How does a binder grip a surface where acidic and basic side chains lie among nonpolar ones? Covering the greasy patches frees water, but covering a charge is costly unless it finds a partner. That is the problem facing a nanobody at this site on a cupin domain-containing protein from Pantoea.

The target sequence: MKPVLFTAQQQQDLSPWEPIASPLSEPCSMHRAAETEIAQYPGTSMGIWDCTPGIWRRGLMQREYCYFLSGHCFFTPDGGETLEIKAGDSIFFPQQTHGTWDVRETVRKAFFIMGDQPV

The starting nanobody: QVQLQESGGGLVQAGGSLRLSCAASGRTFRINTMGWFRQAPGKEREFVAAVKWKSGTTYNADSVKGRFTISRDNAKNTVSLQMNSLKPEDTAVYYCAAEVILYFTVESVNYWGQGTQVTVSS

Predicted structure:
């Protein structure tokens, strides 16, 4: 297996902006992403994700590591305490994490979504 | 936008098989992930299986691993779910679903089908 490079130029090839699927506030947050899958590890990907201000519901099926490059937001896992996230912070999500995001300033995160197992 | 139409549900005896299909139409180039959720009476909608549209990478819930196989046909804009070794606990309404950015969860799915009933008798 070989390293997979995700270049800065590839990170600029972001999807169109789309509304968040489960908004709790108006105006609805918009989000977009640039994603590269790691074919040798099915279900594993890395990428860049942007989201504009708003409050919304999110579920994450897979384990995920995120590093926040910019912005300011809060995440409240269901049944848990609110976490404040600022530029330079990292967060790890266990699989099947559900919660509420409150984005105060447009965020950009680098993410690494971890697949279940290598083939 | 994107419209999803399921087919192939029905009644089957335990140990039997069914094949569900879902046809996508409209702006299908937006699809990132497509797949299936199910909802049994009195329970919350739960993930079953998904496929990344471009790569063909598949995901299965642990409860159906080895028994259910998801596949796609990009030429026909369809996904199919082959369900083998069916059990009474697989009885549910099965919903086709699509998302366009990231994450295949109930909260993150953008488009839903109307659902097709699968009933597995003892």
């Amino acid at each position: 297996m070989k390293p997979v490079l995700f270049t800065a130029q590839q990170q600029q090839d972001l999807s169109p902006w789309e509304p968040i699927a489960s908004p709790l506030s108006e105006p609805c947050s918009m989000h977009r992403a640039a994603e590269t899958e790691i074919a040798q590890y099915p279900g594993t990907s890395m990428g860049i994700w942007d989201c504009t201000p708003g409050i919304w519901r999110r579920g994450l099926m897979q384990r995920e590591y995120c590093y926040f490059l910019s912005g300011h937001c809060f995440f409240t896992p269901d049944g848990g305490e609110t976490l404040e996230i600022k530029a330079g912070d990292s967060i790890f999500f266990p699989q099947q994490t559900h919660g509420t995001w409150d984005v105060r300033e447009t965020v950009r995160k680098a993410f690494f979504i971890m697949g279940d197992q290598p083939v | 936008q994107v419209q999803l139409q399921e087919s192939g549900g029905g009644l089957v005896q335990a140990g039997g098989s069914l094949r569900l299909s879902c046809a996508a139409s409209g702006r299908t180039f937006r699809i990132n992930t497509m797949g299936w959720f199910r909802q049994a009476p009195g329970k919350e909608r739960e993930f079953v299986a998904a496929v990344k549209w471009k790569s063909g990478t598949t995901y299965n819930a642990d409860s159906v691993k080895g028994r259910f196989t998801i596949s796609r046909d990009n030429a026909k804009n369809t996904v199919s779910l082959q369900m083998n070794s069916l059990k009474p606990e697989d009885t549910a309404v099965y919903y086709c679903a699509a998302e366009v950015i990231l994450y295949f969860t109930v909260e993150s799915v953008n488009y839903w089908g109307q659902g097709t009933q699968v009933t597995v008798s003892s």

Residues are numbered sequentially along each chain, without an antibody numbering scheme. Every structure here, and every gain, loss or tie, is estimated by computation rather than measured. Each design is made from the parent, the best sequence so far.

What does S108M do in the binder's CDR3 loop, where serine hydrogen-bonds to the target's R58? Predicted binding is improved, and this design becomes the parent. Methionine gives up the hydrogen bond and rests against the target's W56. Covering an aromatic ring is probably worth more here than a bond that water can also supply.

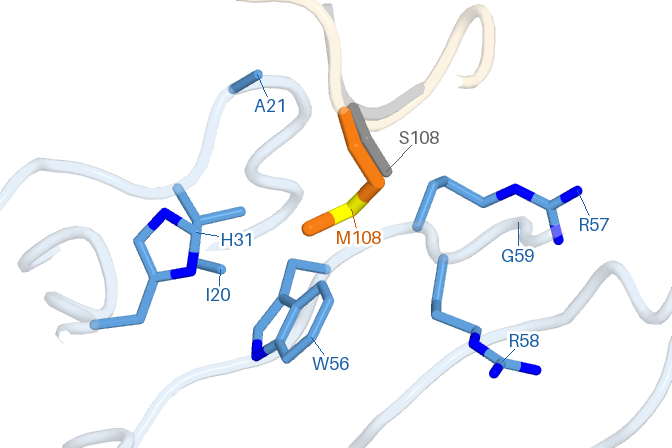
S108M, with the old side chain in gray, the new one in orange, and target residues including W56, R57 and R58 in blue. Only one of the repeated predictions is pictured each time, with dashes for its possible hydrogen bonds; the text goes by what most predictions agree on, which may be fewer bonds.

The binder's L102, also in CDR3, lies against the target's E35, W49, F111 and I113. How does L102E fare? It comes out far behind in the prediction, and leucine stays. No reliable bound arrangement emerges. A carboxylate would likely have to shed water among nonpolar groups while facing the negative charge of E35.

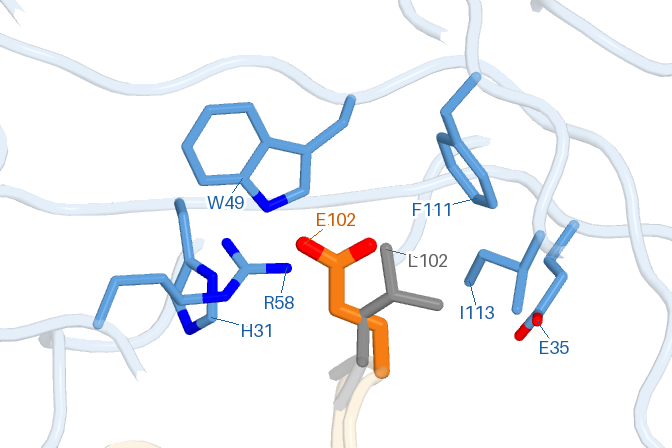
L102E among the target's E35, W49, F111 and I113.

What follows from pairing I101V with Y103D in CDR3? Isoleucine contacts the target's E18, H31 and R32, while tyrosine lies on its L60, E64 and I113 and hydrogen-bonds to E64 and K109. The pair is predicted to strengthen binding, and both mutations are kept. Valine retains isoleucine's partners, and aspartate forms a salt bridge with the target's R58, though close to the like-charged E64. The bridge may outweigh that repulsion, but neither mutation can be credited alone.

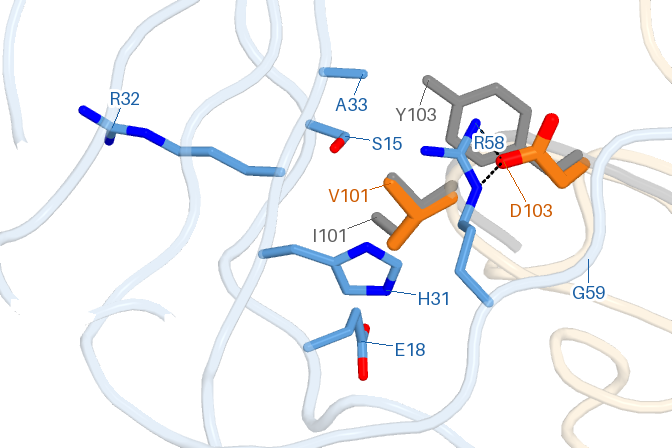
I101V and Y103D with the target's E18, H31, R32 and R58.

Near the end of CDR3, N110 only grazes the target's P19 and A21. What is the effect of N110D? Predicted binding is sharply reduced, so the parent stands. Aspartate grazes the same residues, leaving the loss unexplained by contacts. One possibility is that negative charge is unwelcome near the target loop carrying E18.

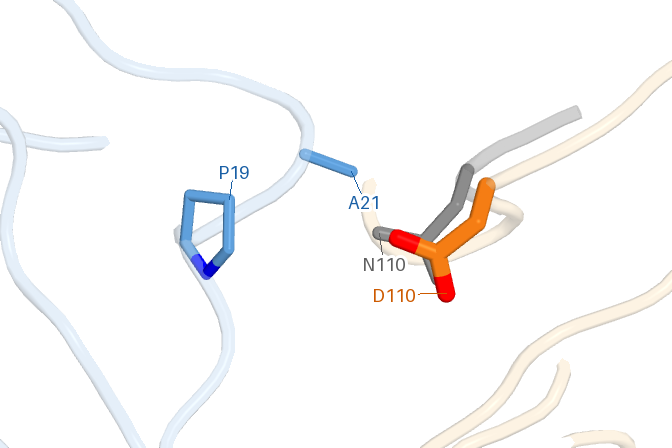
N110D beside the target's P19 and A21.

How does N110I do at that lightly engaged position alongside T57H, which replaces a CDR2 threonine hydrogen-bonded to the target's E37? Predicted binding is essentially unchanged, and neither is adopted. Histidine settles on the target's P42 and G43 and hydrogen-bonds to the G43 backbone, while isoleucine still only skims P19 and A21. The new polar contact may simply replace the old, although opposing effects of the mutations could also cancel.

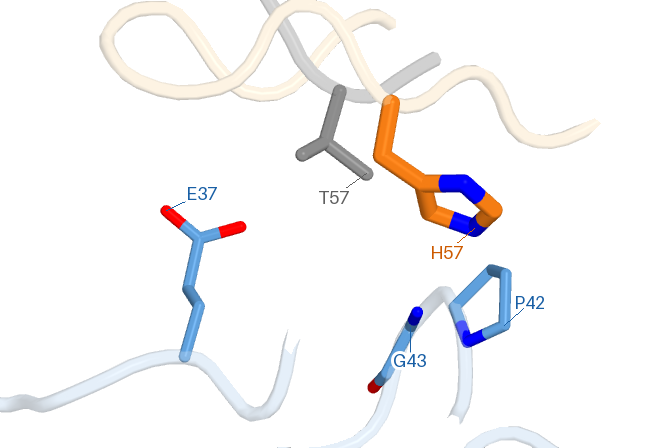
T57H with the target's E37, P42 and G43.

In CDR1, R30 forms a salt bridge with the target's E18. Where does R30S leave the design? It comes out about level in the prediction, and the parent keeps arginine. Serine makes no lasting target contact, suggesting that the bridge contributes little overall, as is common for ion pairs competing with water.

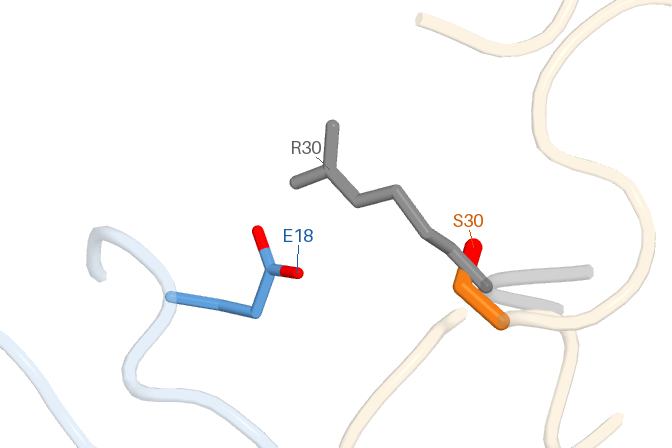
R30S and the target's E18.

What happens with N110E, which puts a longer side chain where asparagine brushes the target's P19 and A21? It is predicted to weaken binding greatly and is dropped. Glutamate touches those residues and the target's H31 only faintly. Since both acids fare badly while the design containing isoleucine holds level, charge is a likelier cause than size.

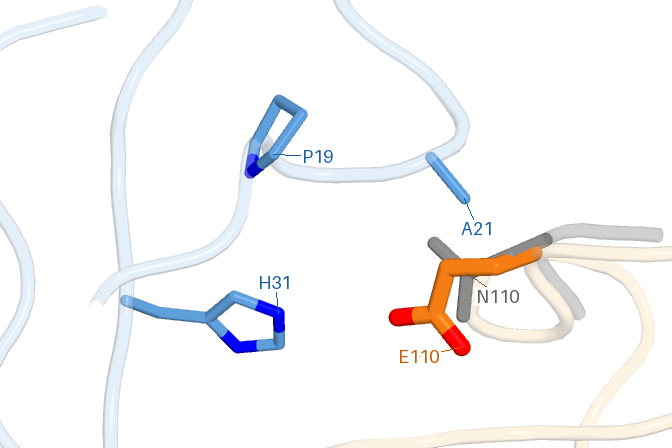
N110E near the target's P19, A21 and H31.

The binder's V100, in CDR3, leans on the target's E18. What does V100L bring? The design comes out ahead in the prediction and becomes the parent. Leucine has the same partner, so the contacts offer no clear explanation. Its extra reach may cover the nonpolar stem of the glutamate more fully.

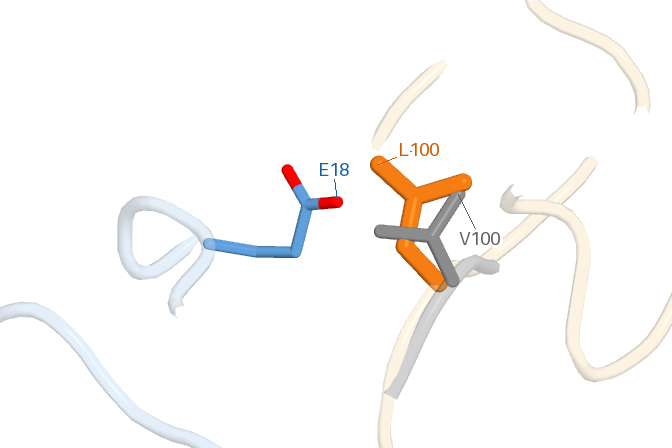
V100L beside the target's E18.

How do T105S and E107Q act together in CDR3? Threonine sits against the target's G59, L60 and M61 and hydrogen-bonds to the G59 backbone. Glutamate lies along the target's R57, R58 and G59, hydrogen-bonding to H98 and, through its own backbone, to S22. Predicted binding is greatly reduced, and both mutations are discarded. The complex cannot be modelled with confidence. Losing threonine's methyl group, losing a negative charge beside arginines, or both could be responsible.

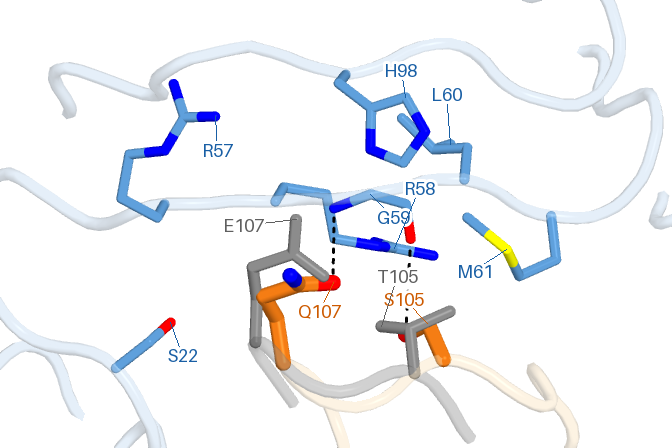
T105S and E107Q with the target's S22, R57 through M61, and H98.

What comes of F104L, at a CDR3 phenylalanine that scarcely reaches the target's M61? The design falls behind in the prediction, so phenylalanine remains. Leucine makes equally slight contact, which does not account for the difference. The aromatic ring may help support the binder's own loop.

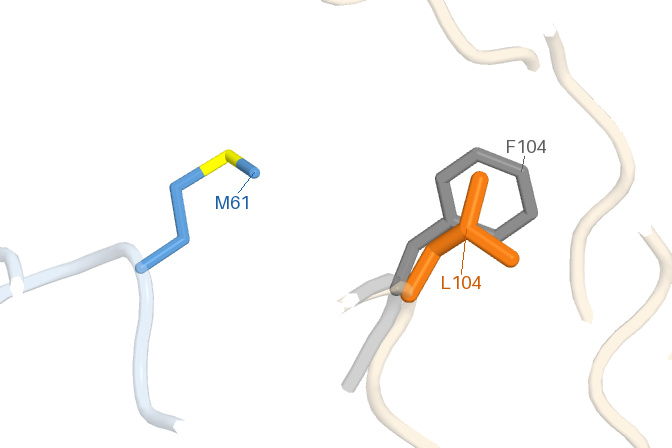
F104L near the target's M61.

What does E107Q do alone, replacing the glutamate that meets the target's S22, R57, R58, G59 and H98? Predicted binding is strongly reduced, and the parent is retained. Glutamine keeps the backbone bond to S22 but loses the other contacts. Because the side chains are similar in size, the carboxylate probably holds this one beside the arginines and histidine. This mutation could suffice to explain the earlier pair's result, leaving the effect of T105S unknown.

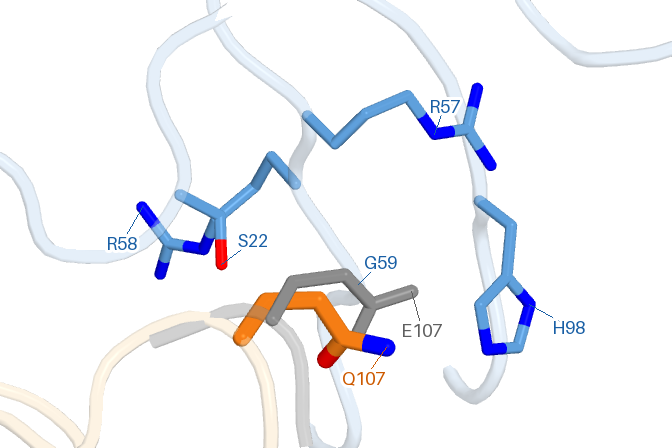
E107Q with the target's S22, R57, R58, G59 and H98.

In CDR2, S55 hydrogen-bonds to the target's E37. How does S55T compare? Predicted binding is about the same, and serine stays. Threonine preserves the bond and also presses against E37, but the added methyl group apparently offers little.

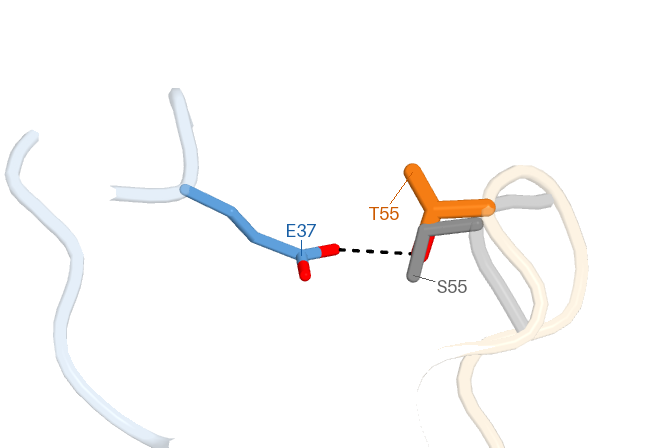
S55T beside the target's E37.

What is the result of T105D, where threonine bonds to the target's G59 backbone and nestles against G59, L60 and M61? The mutation is predicted to weaken binding and is set aside. Aspartate touches only G59, without the hydrogen bond. It lacks both a hydroxyl donor and a methyl group, which likely makes it a poorer match for this backbone and its nonpolar neighbors.

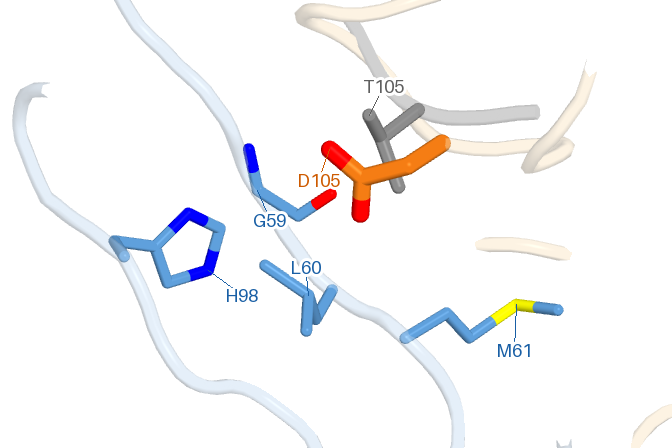
T105D with the target's G59, L60, M61 and H98.

The binder's Y59, in CDR2, rests on the target's G43, and the binder's M108 now contacts the target's W56 and R58. What do Y59F and M108I yield together? The design lands far behind in the prediction, and neither is kept. There is no dependable complex to inspect. Branched isoleucine may fit poorly where flexible methionine lies, but the loss of tyrosine's hydroxyl could also matter.

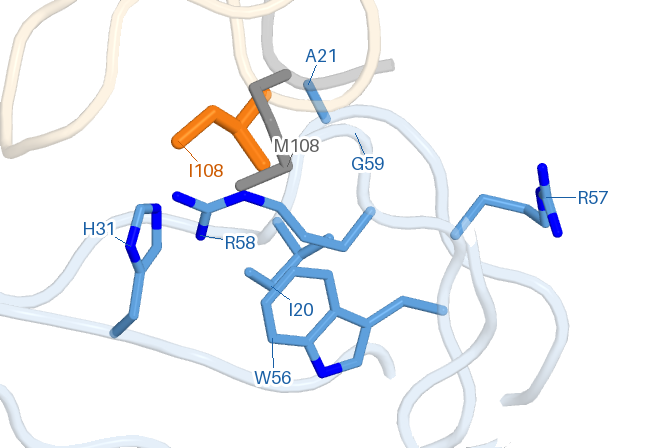
M108I with target residues including W56, R57 and R58.

How does Y59N combine with T105H, replacing the tyrosine on the target's G43 and the threonine along its G59, L60 and M61? Predicted binding is much reduced, so the parent carries on. Asparagine merely skims the target's M61, Q62 and D116. Histidine contacts the target's G59 and H98 without threonine's backbone bond, and the binder's E107 loses its hold on both residues. Histidine may be crowding out E107, though Y59N could share the cost. A new salt bridge from the binder's K65 to the target's D116 evidently does not compensate.

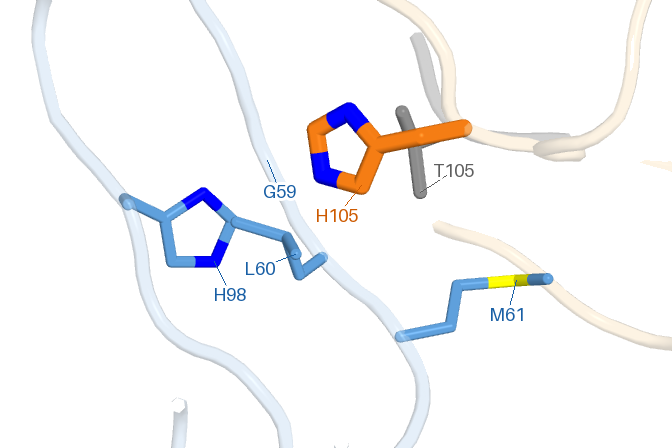
T105H beside the target's G59, L60, M61 and H98.

What about F104L with T105I, changing both the phenylalanine that brushes the target's M61 and the threonine bonded to its G59 backbone? The pair is predicted to weaken binding severely and is not adopted. No convincing bound structure results. F104L is already unfavorable alone, and isoleucine probably adds to the loss by replacing a hydrogen-bonding hydroxyl with nonpolar bulk.

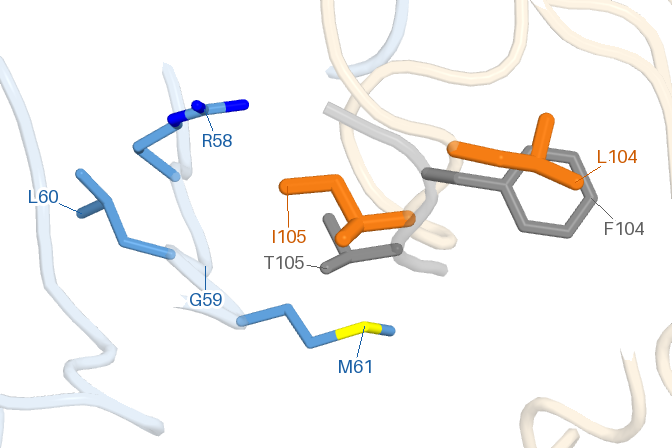
F104L and T105I with the target's R58, G59, L60 and M61.

The best design carries V100L, I101V, Y103D and S108M, all in CDR3. It comes out far ahead of the starting nanobody in the prediction, with a confidently modelled interface.

Its sequence: QVQLQESGGGLVQAGGSLRLSCAASGRTFRINTMGWFRQAPGKEREFVAAVKWKSGTTYNADSVKGRFTISRDNAKNTVSLQMNSLKPEDTAVYYCAAELVLDFTVEMVNYWGQGTQVTVSS

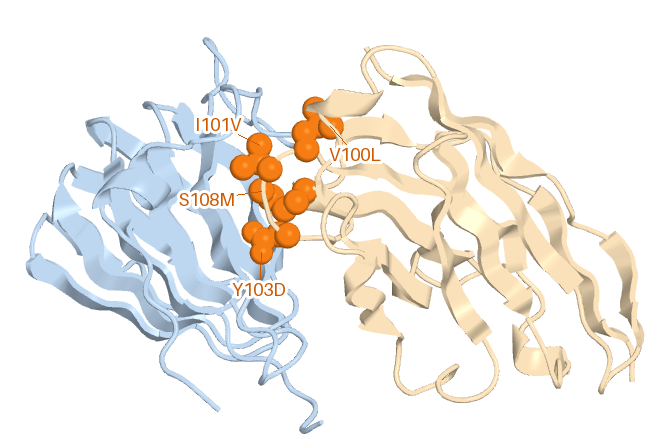
The whole final complex, with the target pale blue, the binder pale orange and the side chains that differ from the start as orange spheres.

The predictions favor a binder whose CDR3 matches the target's chemistry patch by patch. Nonpolar side chains suit several positions: L100 on the target's E18, V101 by its H31 and R32, L102 against its F111 and I113, and flexible M108 on its W56 and R58. The target's basic stretch calls for the binder's E107, beside R57, R58 and H98. The binder's D103 also pairs with R58, although its benefit is seen only together with I101V. At binder position 105, threonine offers both a hydroxyl for the target's G59 backbone and a compact fit against L60 and M61.

Outside CDR3, the binder's K52, S55 and T57 supply polar partners for the target's E35 and E37, while its F47 and Y59 cover the target's M61 and G43, respectively. Binder positions 30 and 55, and perhaps 57, appear to allow some variation. The predictions argue against placing acids at binder positions 102, 105 or 110, neutralizing E107, or trading F104 for leucine, and, less certainly, against bulkier residues at 105. Negative charge is favored where the target's arginines can meet it.